# Mutating a nanobody against a putative Se/S carrier protein

The target was the putative Se/S carrier protein-like domain-containing protein from Eubacteriales.

Target sequence: MKKTVFVFGTLTYTQRGREALRRRGILTKIIRTPVQYRNGSCGYSLLVINRVDESVEILRAMNIPVQGVYPADLE

Starting nanobody, numbered sequentially along the chain: QVQLVESGGGLVQAGGSLRLSCAASGLGSGYPFMGWFRQAPGKEREFVAAITRLGSTEYADSVKGRFTISRDNSKNTQYLQMNSLKPEDTAVYYCAATSNFRVNAVKNIQYWGQGTQVTVSS

Folding the sequences together gives this model.
């Protein structure tokens, strides 16, 4: 199981990202950005478990700015 | 440990072609963008092209229609096909990798190769 963190600059962008992915059948969870990936205080992220490469394409196509895409954990 | 290794640079006459390669290791799942930047003597490093794992691309206006970026995920290698080369394309070309969606800014690049020289003579 491969978990990936998509880091956003605001909660609004995080929510737009989750909805864009949901409409394409990709379920995600909003989490607090892990400490090692924070670029500003109180960052928000999506935890994406499946279809990570497709998620990148969807968010790019919708012009939703993502600050980083990072591995979340080892299995 | 991320490593980016470029190859394929050299000297070519104007109108000619070169193909650059960059082999990556250690990127894992979190760094979806690879790309190329270049730096001419006395100038700042500038964006050339970028590509995602699924093949979506972005190009600088100055190279559109002449350069083509591609990647082979089975080899973790990206390529830059440079056609119709001009003397102004002369630069050190750097392989780049990042997780930031704003791929066309030097400040957002997380990993760089050592660079390969491309010289285009008239």
């Amino acid at each position: 199981m491969k978990k990936t963190v998509f880091v956003f600059g605001t909660l609004t962008y995080t929510q737009r990202g989750r909805e864009a992915l949901r409409r394409r059948g990709i379920l995600t969870k909003i989490i607090r950005t892990p400490v090692q990936y924070r670029n500003g205080s109180c960052g928000y992220s999506l935890l994406v478990i499946n279809r990570v490469d497709e998620s990148v394409e969807i968010l790019r196509a919708m012009n939703i700015p993502v600050q980083g895409v990072y591995p979340a954990d080892l299995e | 440990q991320v490593q980016l290794v470029e190859s394929g640079g050299g000297l070519v006459q104007a109108g000619g072609s070169l193909r650059l390669s960059c082999a990556a290791s250690g990127l894992g799942s979190g760094y979806p963008f690879m790309g190329w930047f270049r730096q001419a003597p006395g100038k700042e490093r500038e964006f050339v092209a970028a590509i995602t794992r699924l093949g979506s691309t972005e190009y600088a206006d100055s190279v559109k229609g002449r350069f083509t970026i591609s990647r082979d995920n089975s080899k973790n290698t990206q390529y830059l096909q440079m056609n119709s080369l001009k003397p102004e394309d002369t630069a050190v070309y750097y392989c780049a990798a990042t997780s930031n969606f704003r791929v066309n800014a030097v400040k957002n690049i997380q990993y760089w190769g050592q660079g390969t020289q491309v010289t285009v003579s008239s």

All structures and binding outcomes described here were computed, not measured.

Round 1. Ser99→Arg, in the nanobody's CDR3, improved predicted binding. Serine had rested against target Gly68 and Val69 and made hydrogen bonds with the Val69 backbone, including one from main chain to main chain. Arginine kept those bonds and lay against Val69 and Tyr70, while the nanobody's Tyr31 and Gln110 lost their hold on that tyrosine. The long side chain may have helped by covering more of the target's strand while still donating hydrogen bonds. This design became the reference, the running best on which further mutations were made.

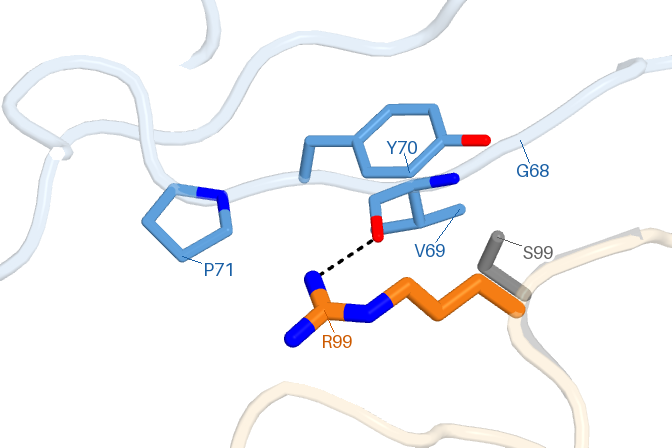
Ser99→Arg beside target Gly68, Val69, Tyr70 and Pro71, with the old side chain in gray, the new one in orange and target residues in blue. Each close-up shows one of several predicted models, with close polar atoms joined by dashes; the text follows the consensus of the predictions, so the two can differ.

Round 2. Glu58→Arg + Phe101→His sharply reduced predicted binding, and the nanobody had no reliable placement on the target. Glu58, in CDR2, had only grazed target Arg60. Phe101, in CDR3, had nestled among target Val56, Leu59, Arg60 and Val66, with a backbone hydrogen bond to Val66. Histidine is smaller and more polar, probably a poor match for that greasy pocket, and Arg58 would bring positive charge toward Arg60. Either could have been responsible, and neither was kept.

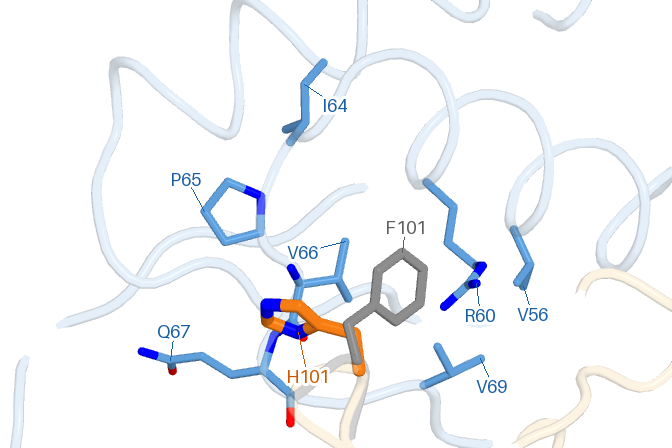
Phe101→His, laid onto the earlier design's pose, among target residues including Val56, Arg60, Val66 and Val69.

Round 3. Arg99→Tyr + Asn100→Tyr + Phe101→Met was far inferior by the score and gave no dependable pose. These consecutive CDR3 residues had run along the target's strand, with Arg99 bonded to the backbone of Val69, Asn100 to that of Gln67, and Phe101 anchored in its pocket. Swapping flexible polar side chains for bulky rings while removing the anchor's own ring may have disrupted the whole stretch. The reference stood.

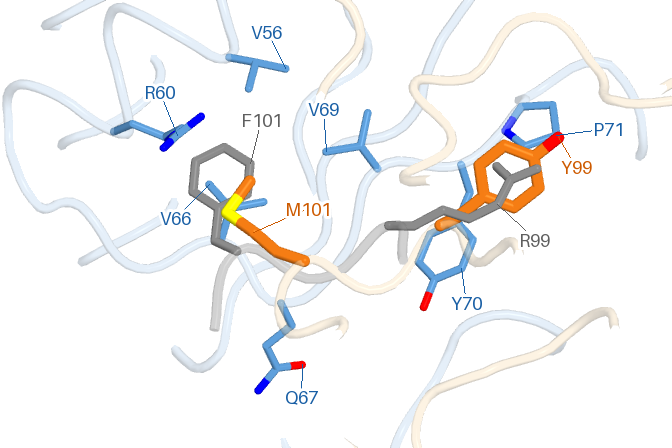
Phe101→Met and Arg99→Tyr, with target residues including Val56, Arg60, Val66, Val69 and Tyr70.

Round 4. With Ser29→Asp, in CDR1, predicted binding was reduced. Serine had just brushed target Lys2, whereas aspartate sat against Pro71 and formed no salt bridge with the lysine. A charge beside a nonpolar ring may have been costly, though the contacts alone did not explain the loss. Serine stayed.

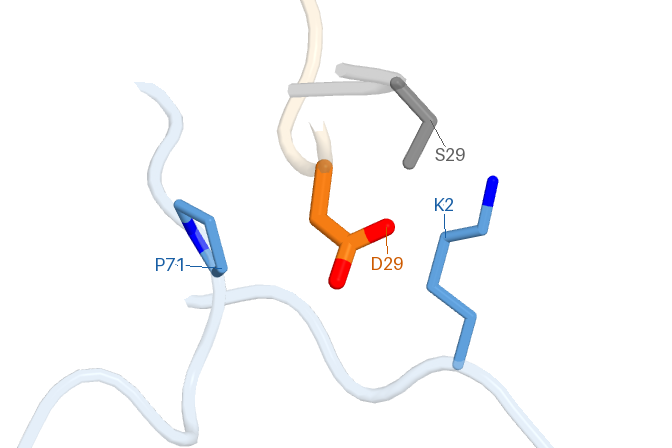
Ser29→Asp near target Lys2 and Pro71, with the old binder laid onto the new pose.

Round 5. Gly30→Tyr + Pro32→Val + Arg99→Asn greatly improved predicted binding. In CDR1, Gly30 had scarcely reached target Val69, but tyrosine spread across Thr4, Tyr70 and Pro71. Val32 kept the proline's contact with target Val69 and lost the one with Val56. Asn99 preserved the hydrogen bonds to the Val69 backbone and leaned on Gly68 instead of Tyr70.

Elsewhere, nanobody Glu58 gained a salt bridge with target Arg60, Phe101 reached target Pro65, and Thr52 no longer pressed against target Glu57. An aromatic ring where there had been no side chain was a plausible source of the gain, but the mutations were not tested separately. All three entered the new reference.

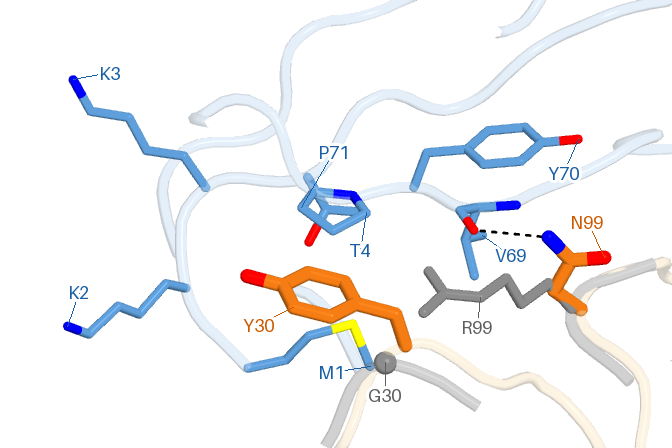
Arg99→Asn and Gly30→Tyr, with target residues including Thr4, Val69, Tyr70 and Pro71.

Round 6. Thr52→Tyr + Asn99→Phe left predicted binding much reduced. In CDR2, Tyr52 still touched target Arg60 but lacked the threonine's hydrogen bond to Glu57. Phe99 lay against target Tyr70 and kept the main-chain pairing with Val69, but lost the additional bond to that backbone, which its side chain cannot make. The pose shifted, bringing nanobody Tyr31 onto target Val52, Asp53 and Val56, while nanobody Tyr30, Val32 and Phe33 lost contact with Thr4, Val69 and Arg60, respectively. The new rings may have been too bulky for places that had held small polar groups. Both were dropped.

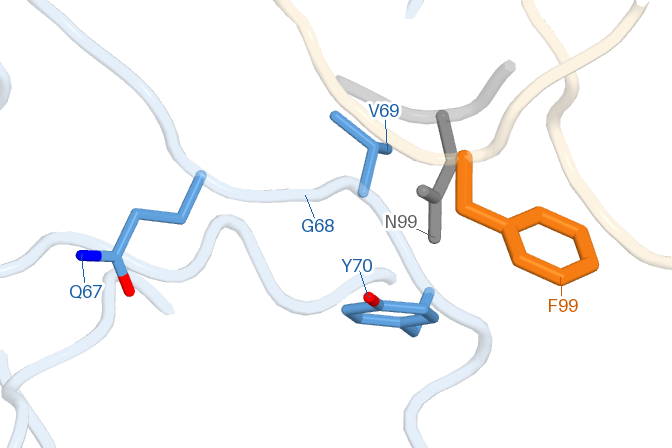
Asn99→Phe beside target Gln67, Gly68, Val69 and Tyr70.

Round 7. Thr52→Asp + Asn100→Ser proved far inferior by the score, with no convincing docked arrangement. Thr52 had hydrogen-bonded to target Glu57 and touched Arg60, so an aspartate there would probably face repulsion from the glutamate. Serine at 100 may also have been too short to reproduce the asparagine's bond to the target's Gln67 backbone. The reference did not change.

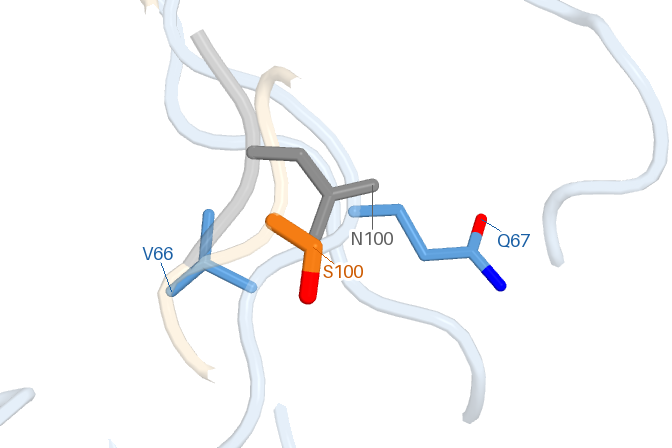
Asn100→Ser next to target Val66 and Gln67.

Round 8. Asn99→Asp, on its own, strongly reduced predicted binding. Asparagine had touched target Gly68 and hydrogen-bonded with the Val69 backbone, while aspartate lost all of this and merely rested on Tyr70. Nanobody Tyr30, Val32 and Asn100 also came away from target Thr4, Val69 and Gln67, although Thr52 regained close contact with Glu57.

Asparagine and aspartate are nearly the same shape, which made the comparison informative. Serine, arginine and asparagine can all donate a side-chain hydrogen bond, whereas charged aspartate can only accept one and would be unfavorable near a backbone carbonyl. Position 99 therefore seemed to need a donor, and asparagine remained.

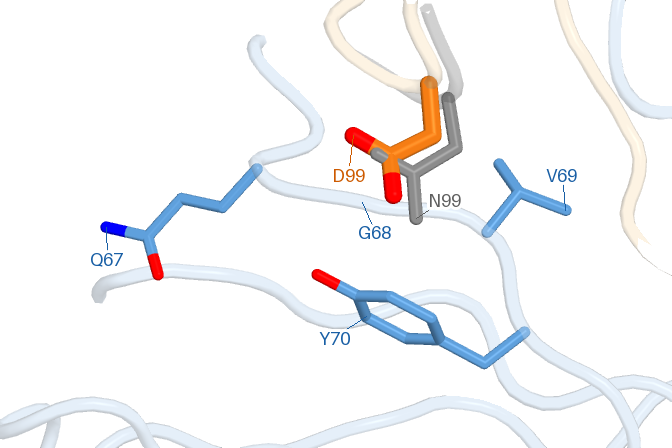
Asn99→Asp alongside target Gln67, Gly68, Val69 and Tyr70.

Round 9. After Tyr30→Met + Asn100→Leu + Phe101→Gln, predicted binding was greatly reduced and no trustworthy pose emerged. Methionine removed the ring that had covered target Thr4, Tyr70 and Pro71, and leucine had no polar group for the Gln67 backbone. Glutamine put an amide where phenylalanine had met target Val56, Leu59 and Val66. Each change had a plausible cost, so none could be singled out, and all were discarded.

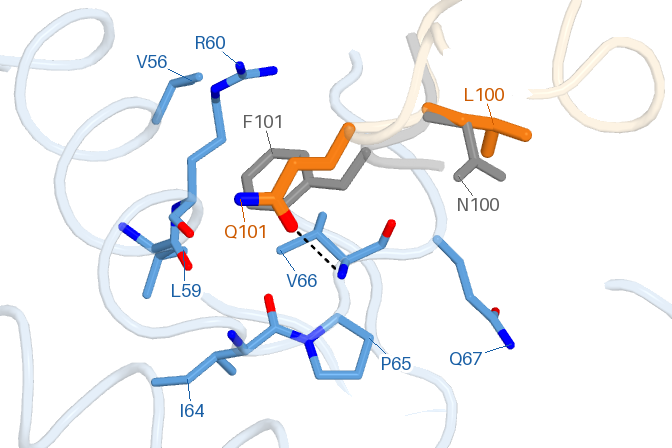
Phe101→Gln and Asn100→Leu, with target residues including Val56, Leu59, Arg60, Val66 and Gln67.

Round 10. Ser29→Trp + Phe101→Trp was superior by the score. Ser29 had touched only target Met1, while tryptophan lay against Lys2, Val52 and Pro71 and hydrogen-bonded to Thr4. Trp101 retained the phenylalanine's contacts with target Val56, Leu59, Arg60 and Val66, gave up Pro65, and reached Phe6, Gln67 and Val69. Its backbone hydrogen bond moved from Val66 to Gln67. The larger ring appeared to fill the pocket between helix and sheet more completely.

Nearby, nanobody Tyr30 traded target Thr4 for Val69, Val32 picked up Val56, and Ser56 gained a hydrogen bond to Arg60. The nanobody's Glu58 lost its salt bridge, and its Asn99 left Gly68. Both tryptophans were carried forward, though this round could not divide the credit between them.

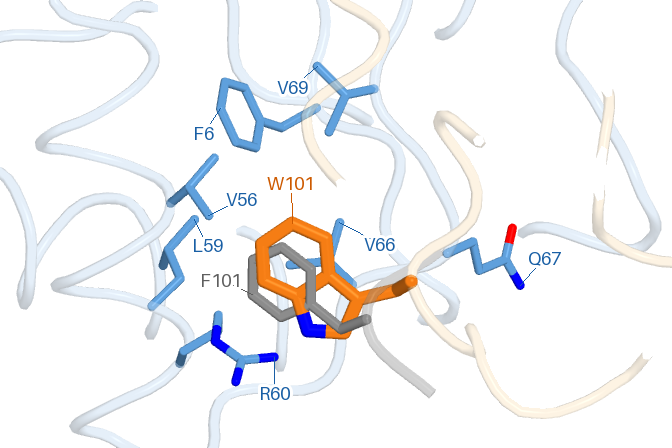
Phe101→Trp among target Phe6, Val56, Leu59, Arg60, Val66, Gln67 and Val69.

Round 11. Arg53→Tyr + Thr57→Trp + Asn99→Val reduced predicted binding severely and left the pose uncertain. In CDR2, Arg53 had formed a salt bridge with target Asp53, which neutral tyrosine could not replace. Thr57 had bonded to target Arg60 through its backbone, an interaction that a bulky neighbor of this kind might displace. Valine also removed the side-chain donor at 99, in line with the idea from round 8. The reference was retained.

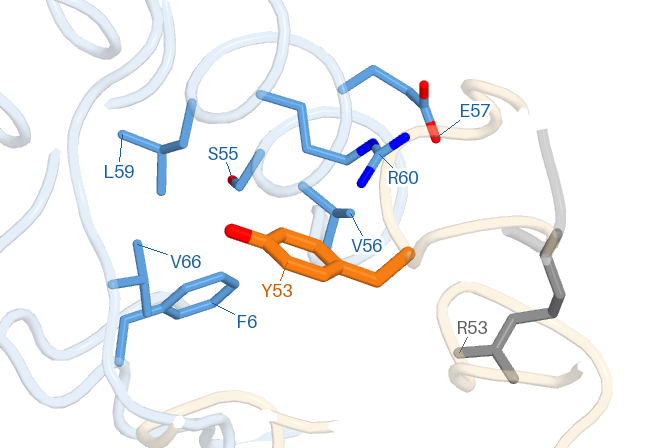
Arg53→Tyr, laid onto the earlier design's pose, with target residues including Val56, Glu57, Leu59 and Arg60.

Round 12. Val32→Pro + Arg53→Val + Leu54→Ile scored as far inferior, and the complex could not be modelled with confidence. Val32 had sat on target Val56 and Val69, and Leu54 on Asp53 and Glu57. Proline had occupied position 32 in earlier designs that docked, and isoleucine changed shape more than chemistry. That made the missing salt bridge from Arg53 to target Asp53 a natural suspect, though an unproven one. None of these mutations was adopted.

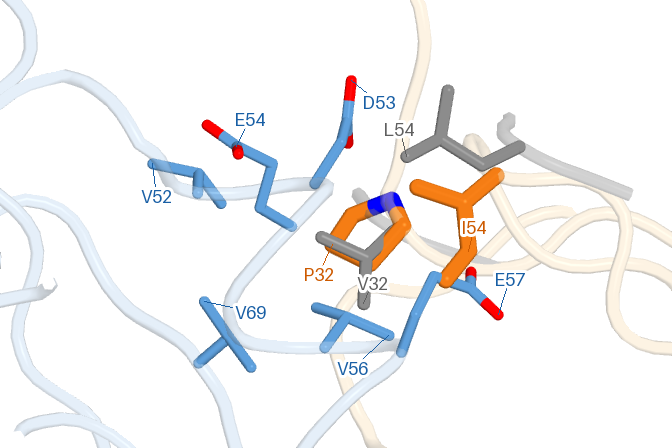
Leu54→Ile and Val32→Pro, laid onto the earlier design's pose, with target residues including Asp53, Val56, Glu57 and Val69.

Round 13. Tyr30→Trp + Leu54→Val brought a large reduction in predicted binding. Both new residues kept their predecessors' target partners: Val69, Tyr70 and Pro71 for position 30, and Asp53 and Glu57 for position 54. However, nanobody Trp29 lost its hydrogen bond to target Thr4, and Trp101 lost its close contact with Gln67. Adjacent tryptophans may have crowded CDR1, or valine may have covered the helix less well, but such modest contact changes did not account for the size of the drop. Tyrosine and leucine stayed.

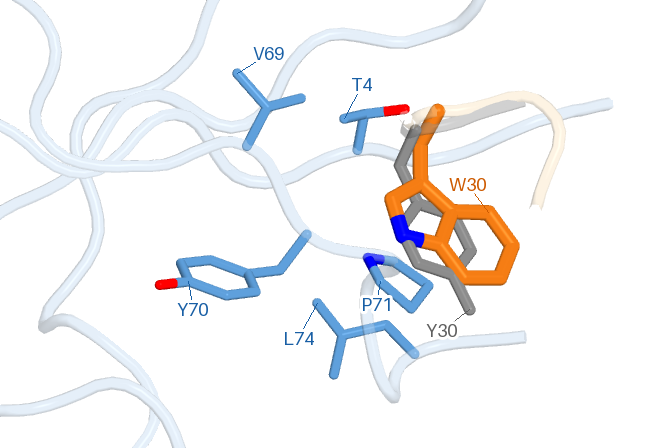
Tyr30→Trp near target Thr4, Val69, Tyr70, Pro71 and Leu74.

Round 14. Asn100→His left predicted binding essentially unchanged. In this reference, Asn100 only skimmed target Gln67 and Gly68, and histidine did the same while also brushing Tyr70. The position seemed to contribute little by this stage and to tolerate another polar residue. With no gain, asparagine was kept.

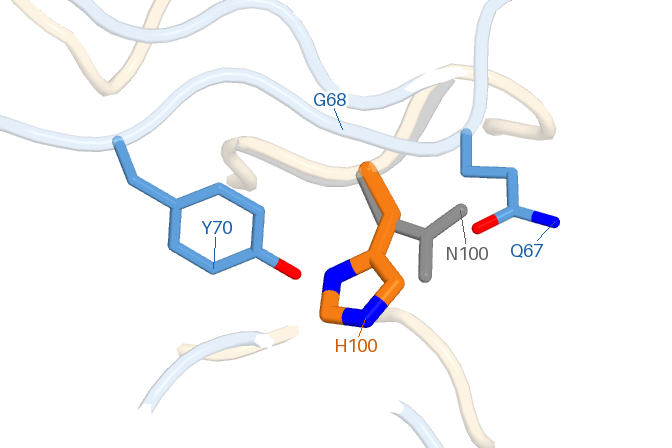
Asn100→His beside target Gln67, Gly68 and Tyr70.

Round 15. For Gly28→Pro + Trp29→Ser + Thr57→Ala, predicted binding was about the same. Position 28, in CDR1, made no lasting contact before or after. Ser29 gave up the tryptophan's contacts with target Lys2, Thr4, Val52 and Pro71, and both Ala57 and Ser56 of the nanobody lost their bonds to target Arg60. In exchange, nanobody Glu58 recovered its salt bridge to Arg60, Trp101 bonded to the same arginine through its backbone, and Phe33 reached target Val56.

Trp29 was thus dispensable in this setting. That hinted that Trp101 had mattered more in round 10, although the new contacts may have masked a loss. The reference stayed in place.

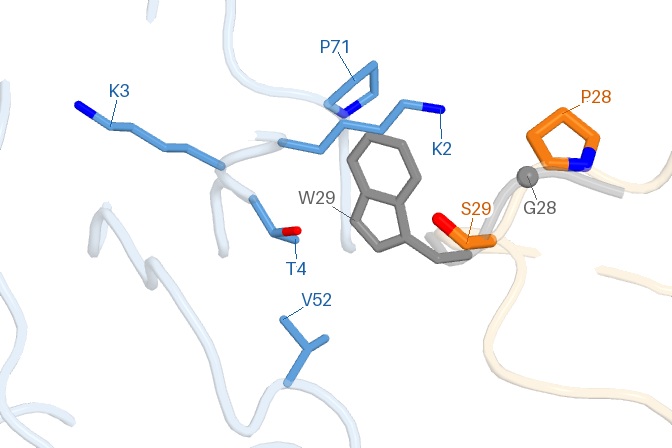
Trp29→Ser and Gly28→Pro, with target Lys2, Lys3, Thr4, Val52 and Pro71.

Round 16. Gly55→Met + Ser56→Asn, in CDR2, gave greatly reduced predicted binding and no credible pose. Gly55 had hardly touched target Glu57, while Ser56 had hydrogen-bonded to both Glu57 and Arg60. Glycine allows tight turns that other residues strain to make, so methionine may have distorted the loop, and asparagine may have been too long to bridge the two charged partners. Neither was taken forward.

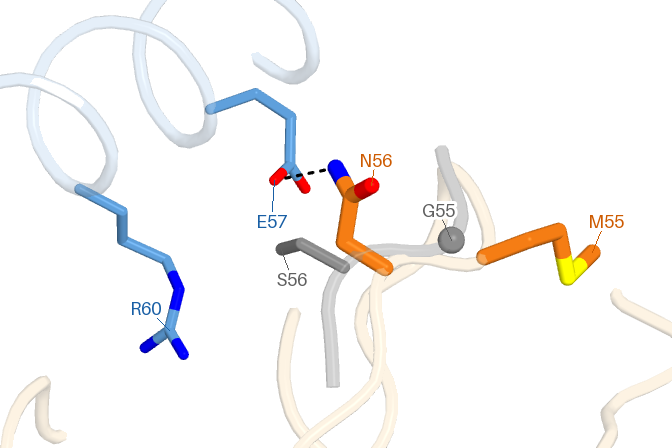
Ser56→Asn and Gly55→Met near target Glu57 and Arg60.

The best design overall came from round 10 and differed from the start by Ser29→Trp + Gly30→Tyr + Pro32→Val + Ser99→Asn + Phe101→Trp. Its predicted binding was greatly improved over the starting nanobody's, and its interface was modelled with confidence.

Final sequence: QVQLVESGGGLVQAGGSLRLSCAASGLGWYYVFMGWFRQAPGKEREFVAAITRLGSTEYADSVKGRFTISRDNSKNTQYLQMNSLKPEDTAVYYCAATNNWRVNAVKNIQYWGQGTQVTVSS

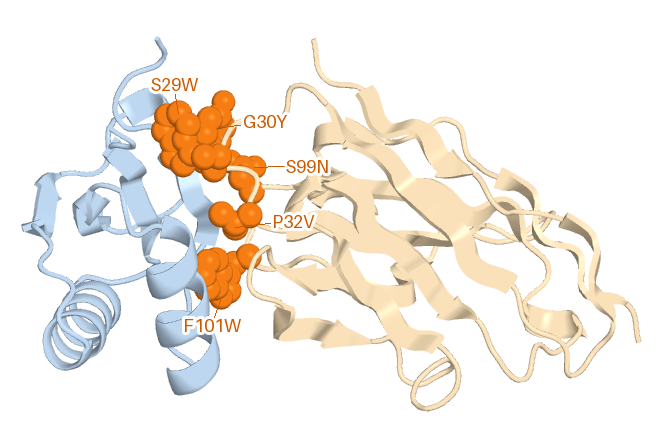
The whole final complex, with the target in pale blue, the nanobody in pale orange and the side chains that differ from the start as orange spheres.

For this target, the predictions favored a large aromatic residue at nanobody position 101, filling the pocket lined by target Phe6, Val56, Leu59, Arg60, Val66 and Val69. Beside it, they favored a hydrogen-bond donor such as asparagine at 99, paired with the target's Val69 backbone. In CDR1, the preferred combination was tyrosine at 30 over target Tyr70 and Pro71, with valine at 32 against Val56 and Val69. Positions 29 and 100 showed some freedom.

Along the target's charged helix, the predictions favored the original CDR2: Arg53 for the salt bridge to target Asp53, Leu54 against Asp53 and Glu57, glycine at 55, and small hydroxyl side chains at 52 and 56 facing Glu57 and Arg60. The clearest things to avoid were aspartate at 99 and, less severely, at 29. Smaller or polar residues at 101, nonpolar ones at 99, and changes at 52 through 56 also accompanied large predicted losses, but only in combination with other mutations, so those cautions were less certain.